The target was an alpha-1,2-fucosyltransferase from Helcobacillus, or possibly one domain of it. Its site combined helices rich in aromatic and other nonpolar side chains with more polar loops, and arginines occurred in both. The starting design, a 63-residue minibinder, met this surface with four strands and a loop.

Target sequence: MKIGIDFSERDLTDFSRRRLLTSPHFQRRLAAADAVRTEGEVLVNVRRGDYYTPQFRGRFGIDVRSYVERALALHRQYGPINGVRFVSDDVAWCREHLTDLVPGVPVEYGSAGESMFDDLAAVAAAPRLVLANSTFSYWGGFIASVLDPGAQIIGPAEHERGHDQNTPTWFPRAWKRLPVDWLDDPESPAIVG

Starting binder sequence: MKKEVFALIEKEGDKYVLYMLFNNGSSSELFLKIIKFDKYEDALKKYKEVLKSPDSTLPEIRV

A model of the two together, with the target as the first chain:
Amino acid sequence: MKIGIDFSERDLTDFSRRRLLTSPHFQRRLAAADAVRTEGEVLVNVRRGDYYTPQFRGRFGIDVRSYVERALALHRQYGPINGVRFVSDDVAWCREHLTDLVPGVPVEYGSAGESMFDDLAAVAAAPRLVLANSTFSYWGGFIASVLDPGAQIIGPAEHERGHDQNTPTWFPRAWKRLPVDWLDDPESPAIVG
Amino acid sequence: MKKEVFALIEKEGDKYVLYMLFNNGSSSELFLKIIKFDKYEDALKKYKEVLKSPDSTLPEIRV
Repeated sequence: MKIGIDFSERDLTDFSRRRLLTSPHFQRRLAAADAVRTEGEVLVNVRRGDYYTPQFRGRFGIDVRSYVERALALHRQYGPINGVRFVSDDVAWCREHLTDLVPGVPVEYGSAGESMFDDLAAVAAAPRLVLANSTFSYWGGFIASVLDPGAQIIGPAEHERGHDQNTPTWFPRAWKRLPVDWLDDPESPAIVG
Repeated sequence: MKKEVFALIEKEGDKYVLYMLFNNGSSSELFLKIIKFDKYEDALKKYKEVLKSPDSTLPEIRV
């Protein structure tokens, strides 16, 4: 069952509030995320991995740099960005390709721990977010909205090219959704040297 | 990437409900499954099966 496709907002809110957020283990992870966050920080969740293999790139391969640049520009309209934290399955890629988008501010990589639930808690606890096009990121953003209705959440308008079966059929109304550019545009032939 | 599971058993009316929030070995997907049982013992058996999964990080029982 996929979030934003197979569950009502009420069901997801009920699970989040009554089951996940009441877990002492998850609460400790939220507290750890709070302890390492810089005031005014934007957390950017980045999904790479198998989405950028030949098998999946045509369906899920957004131009992450272009999207993140536009999302950060939108966040700056809400207030200064005093730091950026990249939470990702490929921190090395983020360091190499995204750090120059945020000159002059502290940049941190990773969550407070090694578990997927540490990463989820980092996203969920963040007051300012840039989400990726994955269900993991959607879960994190959704929990963040449950915890803090005032959280500033920017996500992609689509998760899969063509608004296909893996793009959620609904999004929380408070989120700002940005169009994405897709790698391997069928109308733009590759330059072969 | 490790498989990780948050699992919870809770009594709801006459049912015992097992909640599982988990990945499938990839960081790109996070799934929620909710399984209802008539008997606590069946929910507990399924929960123990899930708890024995490598990488379970948030086991809870609320009965």

Every structure and every verdict on binding here came from computation, not measurement. All swaps were made in the binder, and each variant was compared with the working design, the best one found up to that point.

The first variant changed tyrosine 19 to glutamine and leucine 58 to glutamate. With these in place, the target was predicted to be engaged less well than by the starting design. On strand 2, Gln19 kept the tyrosine's contact with target Phe15 and its hydrogen bond to target Arg19. On strand 4, Glu58 lost the leucine's packing against target His25 and Phe117. A charge suits such a ring-lined surface poorly, making Glu58 the likelier culprit, though neither swap was tested alone.

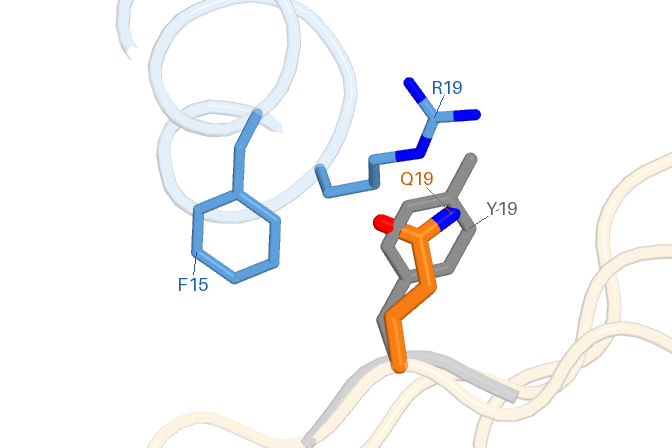
Tyrosine 19 to glutamine beside target Phe15 and Arg19, with the old side chain gray, the new one orange and target residues blue. Dashes in these pictures mark polar contacts in a single prediction; some don't hold up in repeat predictions, and the text doesn't count them.

Changing leucine 8 to tyrosine and leucine 58 to methionine left the predicted hold on the target far looser. Leu8, on strand 1, had rested against target Arg19, and Leu58 against target His25 and Phe117. The variant could not be placed reliably, so no new contacts were available to explain the drop.

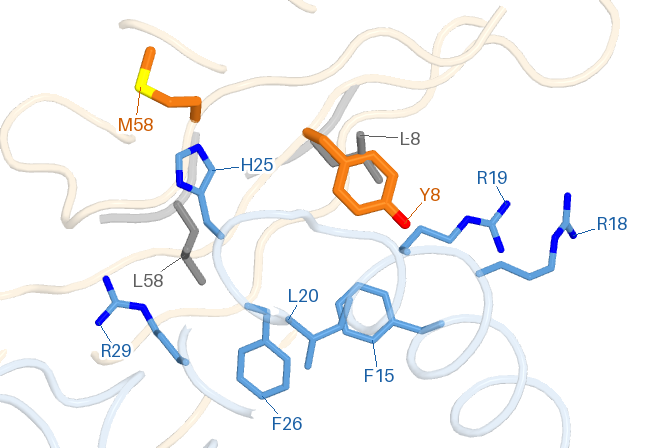
Leucine 8 to tyrosine and leucine 58 to methionine, overlaid on the earlier pose near target Arg19 and His25.

Swapping tyrosine 19 to arginine and serine 28 to lysine lowered predicted affinity. The binder's new arginine gave up the hydrogen bond to target Arg19 and put positive charge beside it. In the loop, Lys28 formed a salt bridge with target Asp119 but abandoned the serine's contacts with target Arg47, Tyr51 and Thr135. Repulsion, the altered loop contacts or both may have outweighed the new bridge.

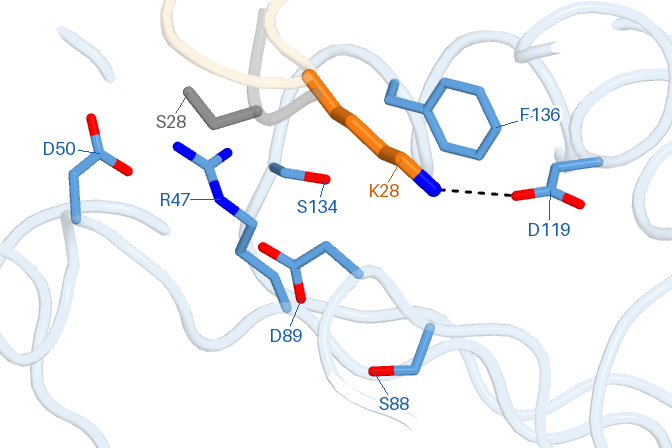
Serine 28 to lysine, with target Arg47, Asp89, Asp119 and Phe136.

Changing leucine 30 to alanine made a far weaker predicted binder, with no dependable pose. This loop leucine had nestled among target Met116, Leu120, Phe136 and Trp139 while its backbone hydrogen-bonded to target Thr135 and Trp139. A methyl group cannot fill the same space, so this lone swap suggested that Leu30 was a hydrophobic anchor.

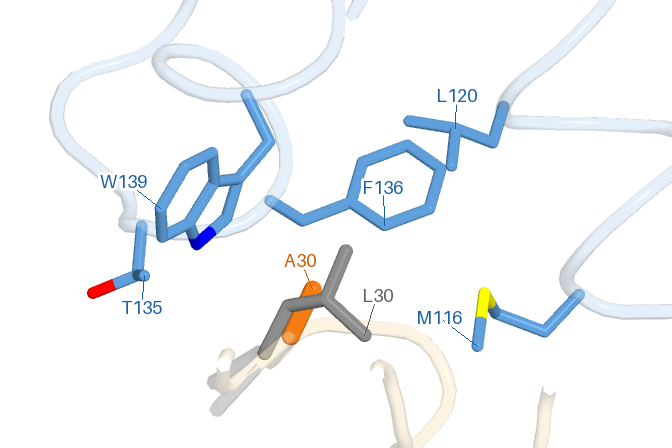
Leucine 30 to alanine among target Met116, Leu120, Phe136 and Trp139.

With glutamate 10 changed to glutamine and phenylalanine 31 to valine, the modelled binder engaged the target less well. Glu10, on strand 1, had formed a salt bridge with target Arg19, which the similarly shaped but neutral glutamine only grazed. On strand 3, Val31 lost the phenylalanine's faint contact with target Met1 and Lys2. The missing charge seemed the more probable cause.

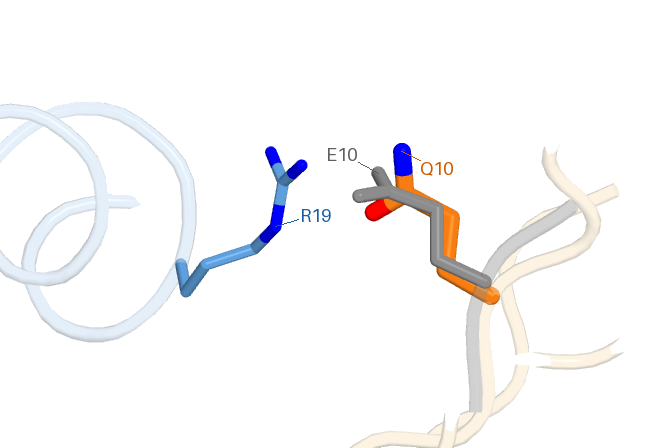
Glutamate 10 to glutamine beside target Arg19.

Glutamate 60 to tyrosine loosened the predicted grip. The strand 4 glutamate had hydrogen-bonded to target Ser23, whereas the tyrosine lay against target Pro24. Binder Arg62 also lost its hydrogen bond to the backbone of target Arg19. Ring packing apparently did not repay these polar losses.

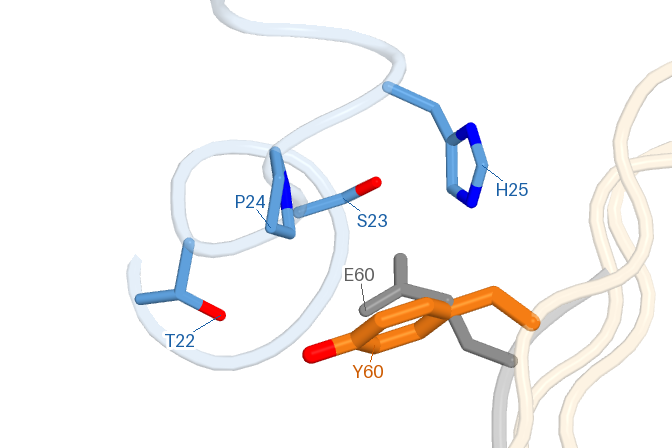
Glutamate 60 to tyrosine near target Ser23 and Pro24.

Glutamate 10 to tyrosine reduced computed affinity. Tyr10 traded the salt bridge for packing on target Arg19 and hydrogen bonds to that residue's backbone and to target Thr22. Other contacts shifted too, with binder Phe6 leaving target Phe15 and binder Glu60 losing its bond to target Ser23. Like the glutamine result, this pointed to the value of an acid at position 10.

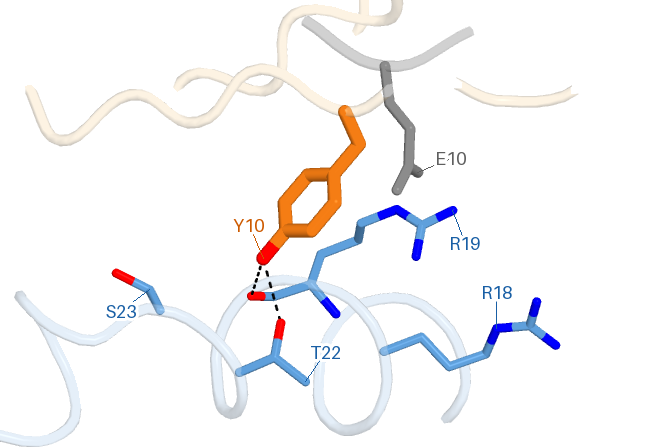
Glutamate 10 to tyrosine near target Arg19 and Thr22.

Swapping serine 28 to alanine and proline 59 to valine gave about as good a predicted binder, and the working design stayed unchanged. Ala28 lost the hydrogen bond to target Arg47 but still touched it, and its backbone bonded to target Phe136 instead of Thr135. Val59, on strand 4, lost only a glancing contact with target His25. The serine hydroxyl looked dispensable, unless the swaps offset each other.

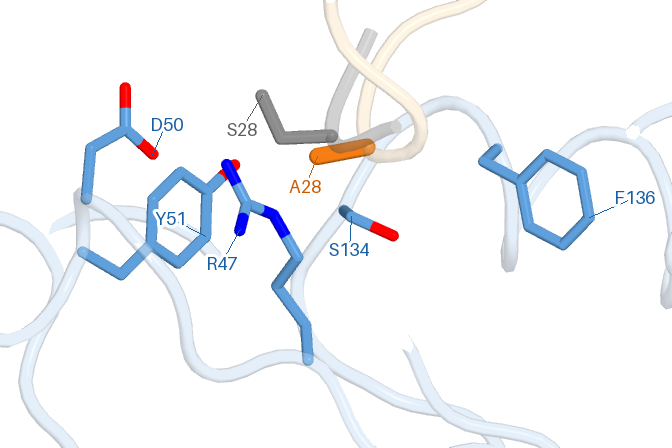
Serine 28 to alanine, with target Arg47, Tyr51 and Phe136.

After asparagine 23 to tryptophan and leucine 32 to tyrosine, engagement of the target was predicted to be poorer. In the loop, Trp23 touched target Met116 just as the asparagine had, finding no new partner for its bulk. On strand 3, Tyr32 kept target Phe7 and Phe15 but lost Trp139. A rigid ring with a hydroxyl may have fitted this nonpolar patch less well than leucine.

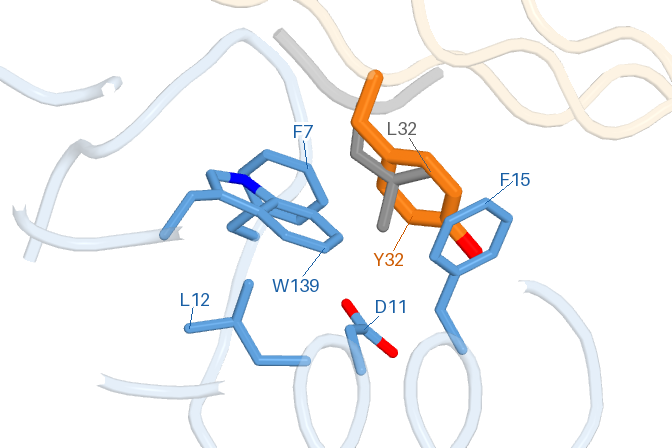
Leucine 32 to tyrosine among target Phe7, Phe15 and Trp139.

Serine 27 to alanine tightened the predicted hold, and this variant became the working design. The loop serine had only brushed target Arg47, Asp89 and Phe136, while the alanine settled against Asp89. A hydroxyl pays a price for shedding water, so removing one that lacked a steady partner may have let the loop seat better.

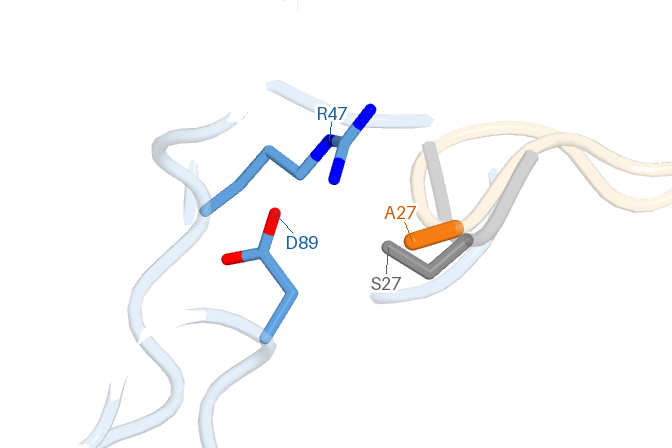
Serine 27 to alanine near target Arg47 and Asp89.

Changing serine 28 to threonine and phenylalanine 31 to histidine raised predicted affinity, and both swaps joined Ala27 in the working design. Thr28 kept contact with target Arg47 and Tyr51 and backbone bonds to Thr135 and Phe136, adding packing and a backbone hydrogen bond with target Ser134. His31 turned a marginal contact with target Met1 into packing and a hydrogen bond to its backbone. Binder Ala27 also gained a backbone bond to target Arg47. Threonine's branch may have steadied the loop, and histidine offered a polar ring, but the credit could not be divided.

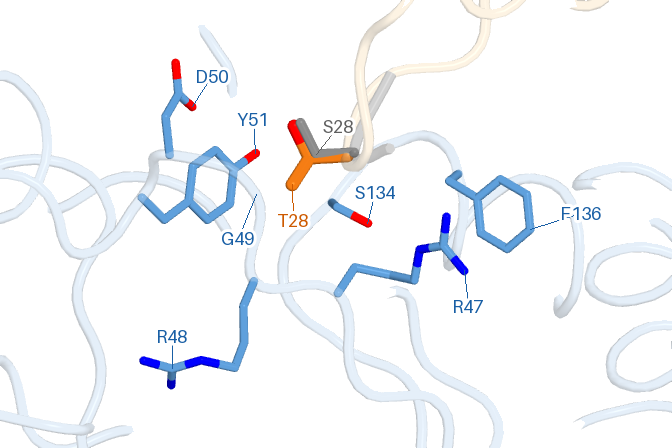
Serine 28 to threonine, with target Arg47, Tyr51, Ser134 and Phe136.

Glutamate 12 to isoleucine with leucine 32 to phenylalanine produced a weaker predicted binder than the new working design. Ile12, on strand 1, could not keep the salt bridge to target Arg19. Phe32 stayed among the target's aromatic rings and reached target Leu12 but left Met1. Meanwhile binder Leu30 lost its backbone bond to target Trp139, and binder His31 its bond to Met1. Lost charge and crowding were both plausible causes.

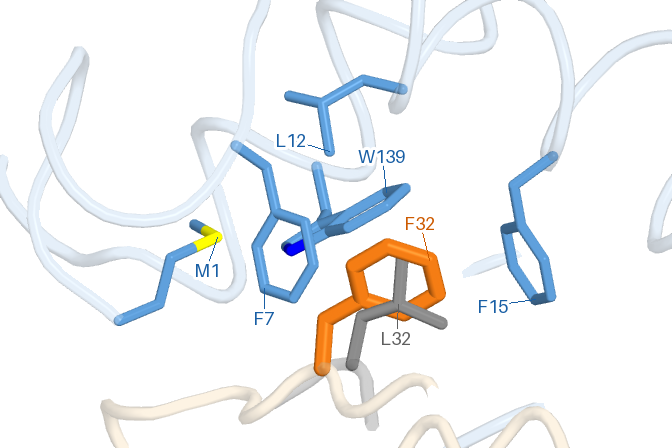
Leucine 32 to phenylalanine among target Met1, Phe7, Leu12, Phe15 and Trp139.

With alanine 27 returned to serine, the target was engaged far less well in the prediction. The serine did hydrogen-bond to target Asp89, but packing was lost between binder Thr28 and target Ser134 and between binder His31 and target Met1. Binder Pro59 also lost a backbone bond to target His25. Alanine was thus favored in both backgrounds, perhaps because the hydroxyl disturbed the wider fit even when it found a partner.

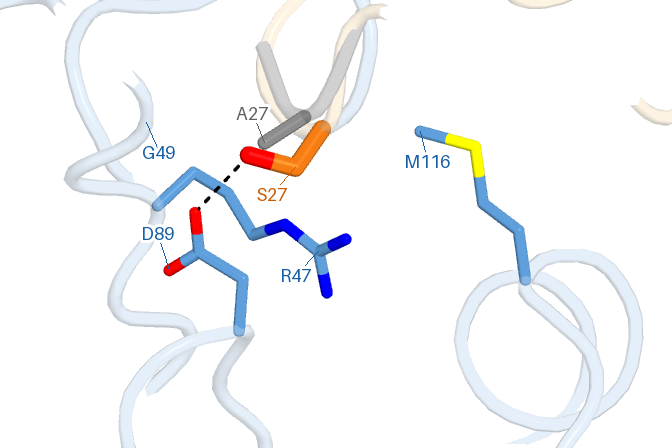
Alanine 27 to serine near target Arg47 and Asp89.

Phenylalanine 6 to proline and glutamate 60 to arginine left the computed hold far looser, with no trustworthy pose. Phe6, on strand 1, had lain against target Phe15, Leu20, Ser23 and Phe117, and Glu60 had bonded to Ser23. Proline removes both the aromatic ring and a backbone NH used in strand pairing, while arginine reverses the charge near an arginine-rich helix. Either could have been responsible.

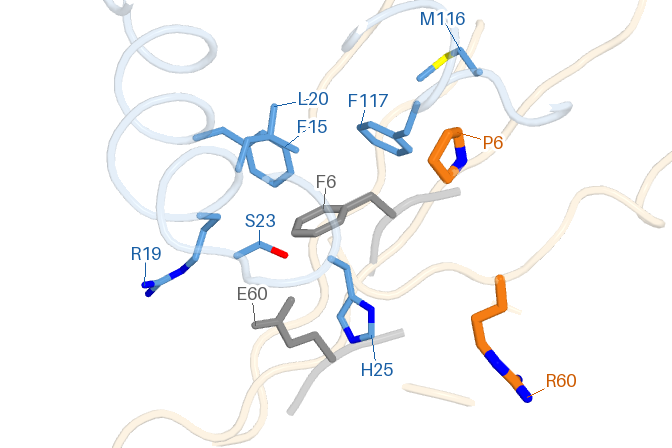
Phenylalanine 6 to proline and glutamate 60 to arginine, with target Phe15, Leu20, Ser23 and Phe117.

Swapping leucine 58 to phenylalanine and proline 59 to lysine lowered expected affinity. Phe58 kept the leucine's contacts with target His25, Arg29 and Phe117 and added Phe26. Lys59, however, lost the proline's backbone bond to target His25, and binder His31 no longer packed against target Met1. The extra aromatic contact apparently could not compensate.

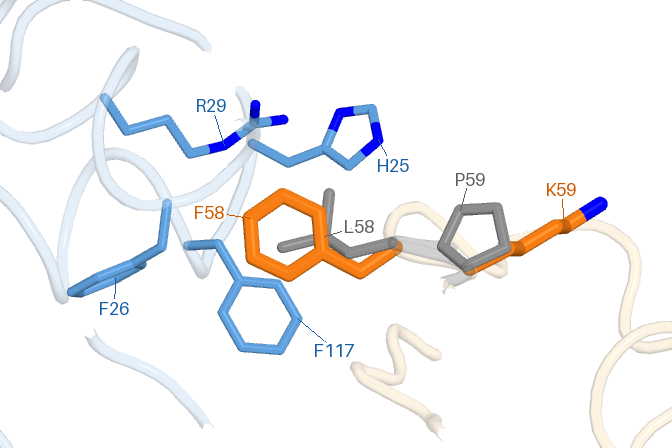
Leucine 58 to phenylalanine and proline 59 to lysine near target His25, Phe26, Arg29 and Phe117.

Serine 26 to asparagine left a far weaker predicted binder. This loop serine had no lasting target contact, and the asparagine merely skimmed target Arg47 and Asp50. Yet binder Ala27 lost its hold on target Arg47 and Asp89, and binder Thr28 took up those partners while leaving target Tyr51. Position 26 therefore seemed to matter through the way it positioned the loop.

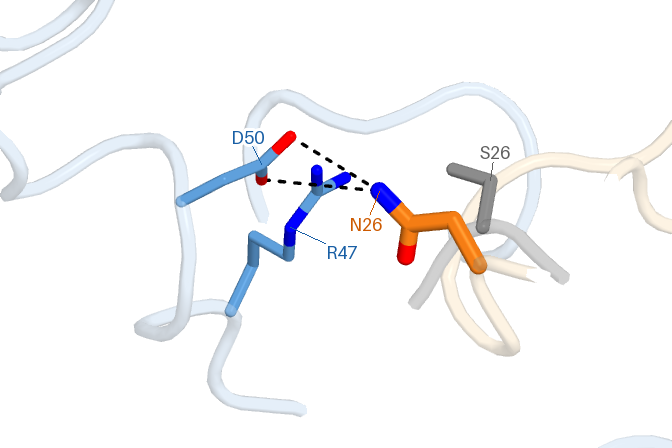
Serine 26 to asparagine near target Arg47 and Asp50.

The best design overall carried serine 27 to alanine, serine 28 to threonine and phenylalanine 31 to histidine. It was predicted to bind far better than the start, with a confidently modelled interface.

Final binder sequence: MKKEVFALIEKEGDKYVLYMLFNNGSATELHLKIIKFDKYEDALKKYKEVLKSPDSTLPEIRV

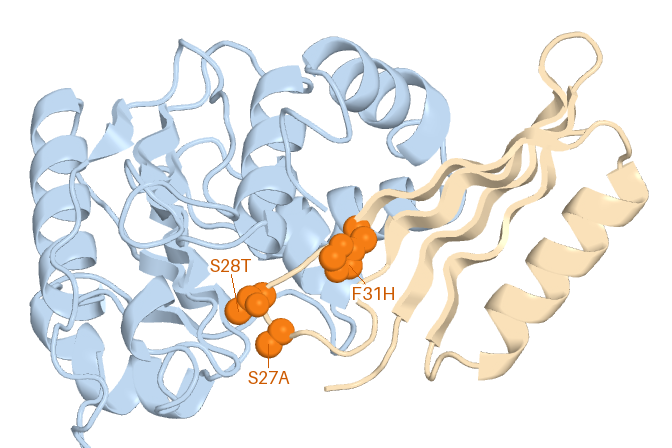
The final complex, with the target pale blue, the binder pale orange and the changed side chains as orange spheres.

On the binder, the predictions favored a nonpolar core of Leu30, with Phe6, Leu21, Leu32 and Leu58 covering the target surface around Phe15, Phe117 and Trp139. They favored acids at binder positions 10 and 12 and the hydrogen-bonding Tyr19 around target Arg19, with Glu60 facing target Ser23. The best loop had compact side chains, Ser26, Ala27 and Thr28, followed on strand 3 by His31 reaching target Met1, although Thr28 and His31 were only tested together.

The clearest changes to avoid, by these predictions, were trimming Leu30 to alanine, placing serine at 27 or asparagine at 26, and replacing Glu10 or Glu60 with tyrosine. Paired swaps also cautioned against larger rings at 32, proline at 6 and positive charge beside target Arg19. A new contact was a poor bargain, in these models, when established ones were lost with it.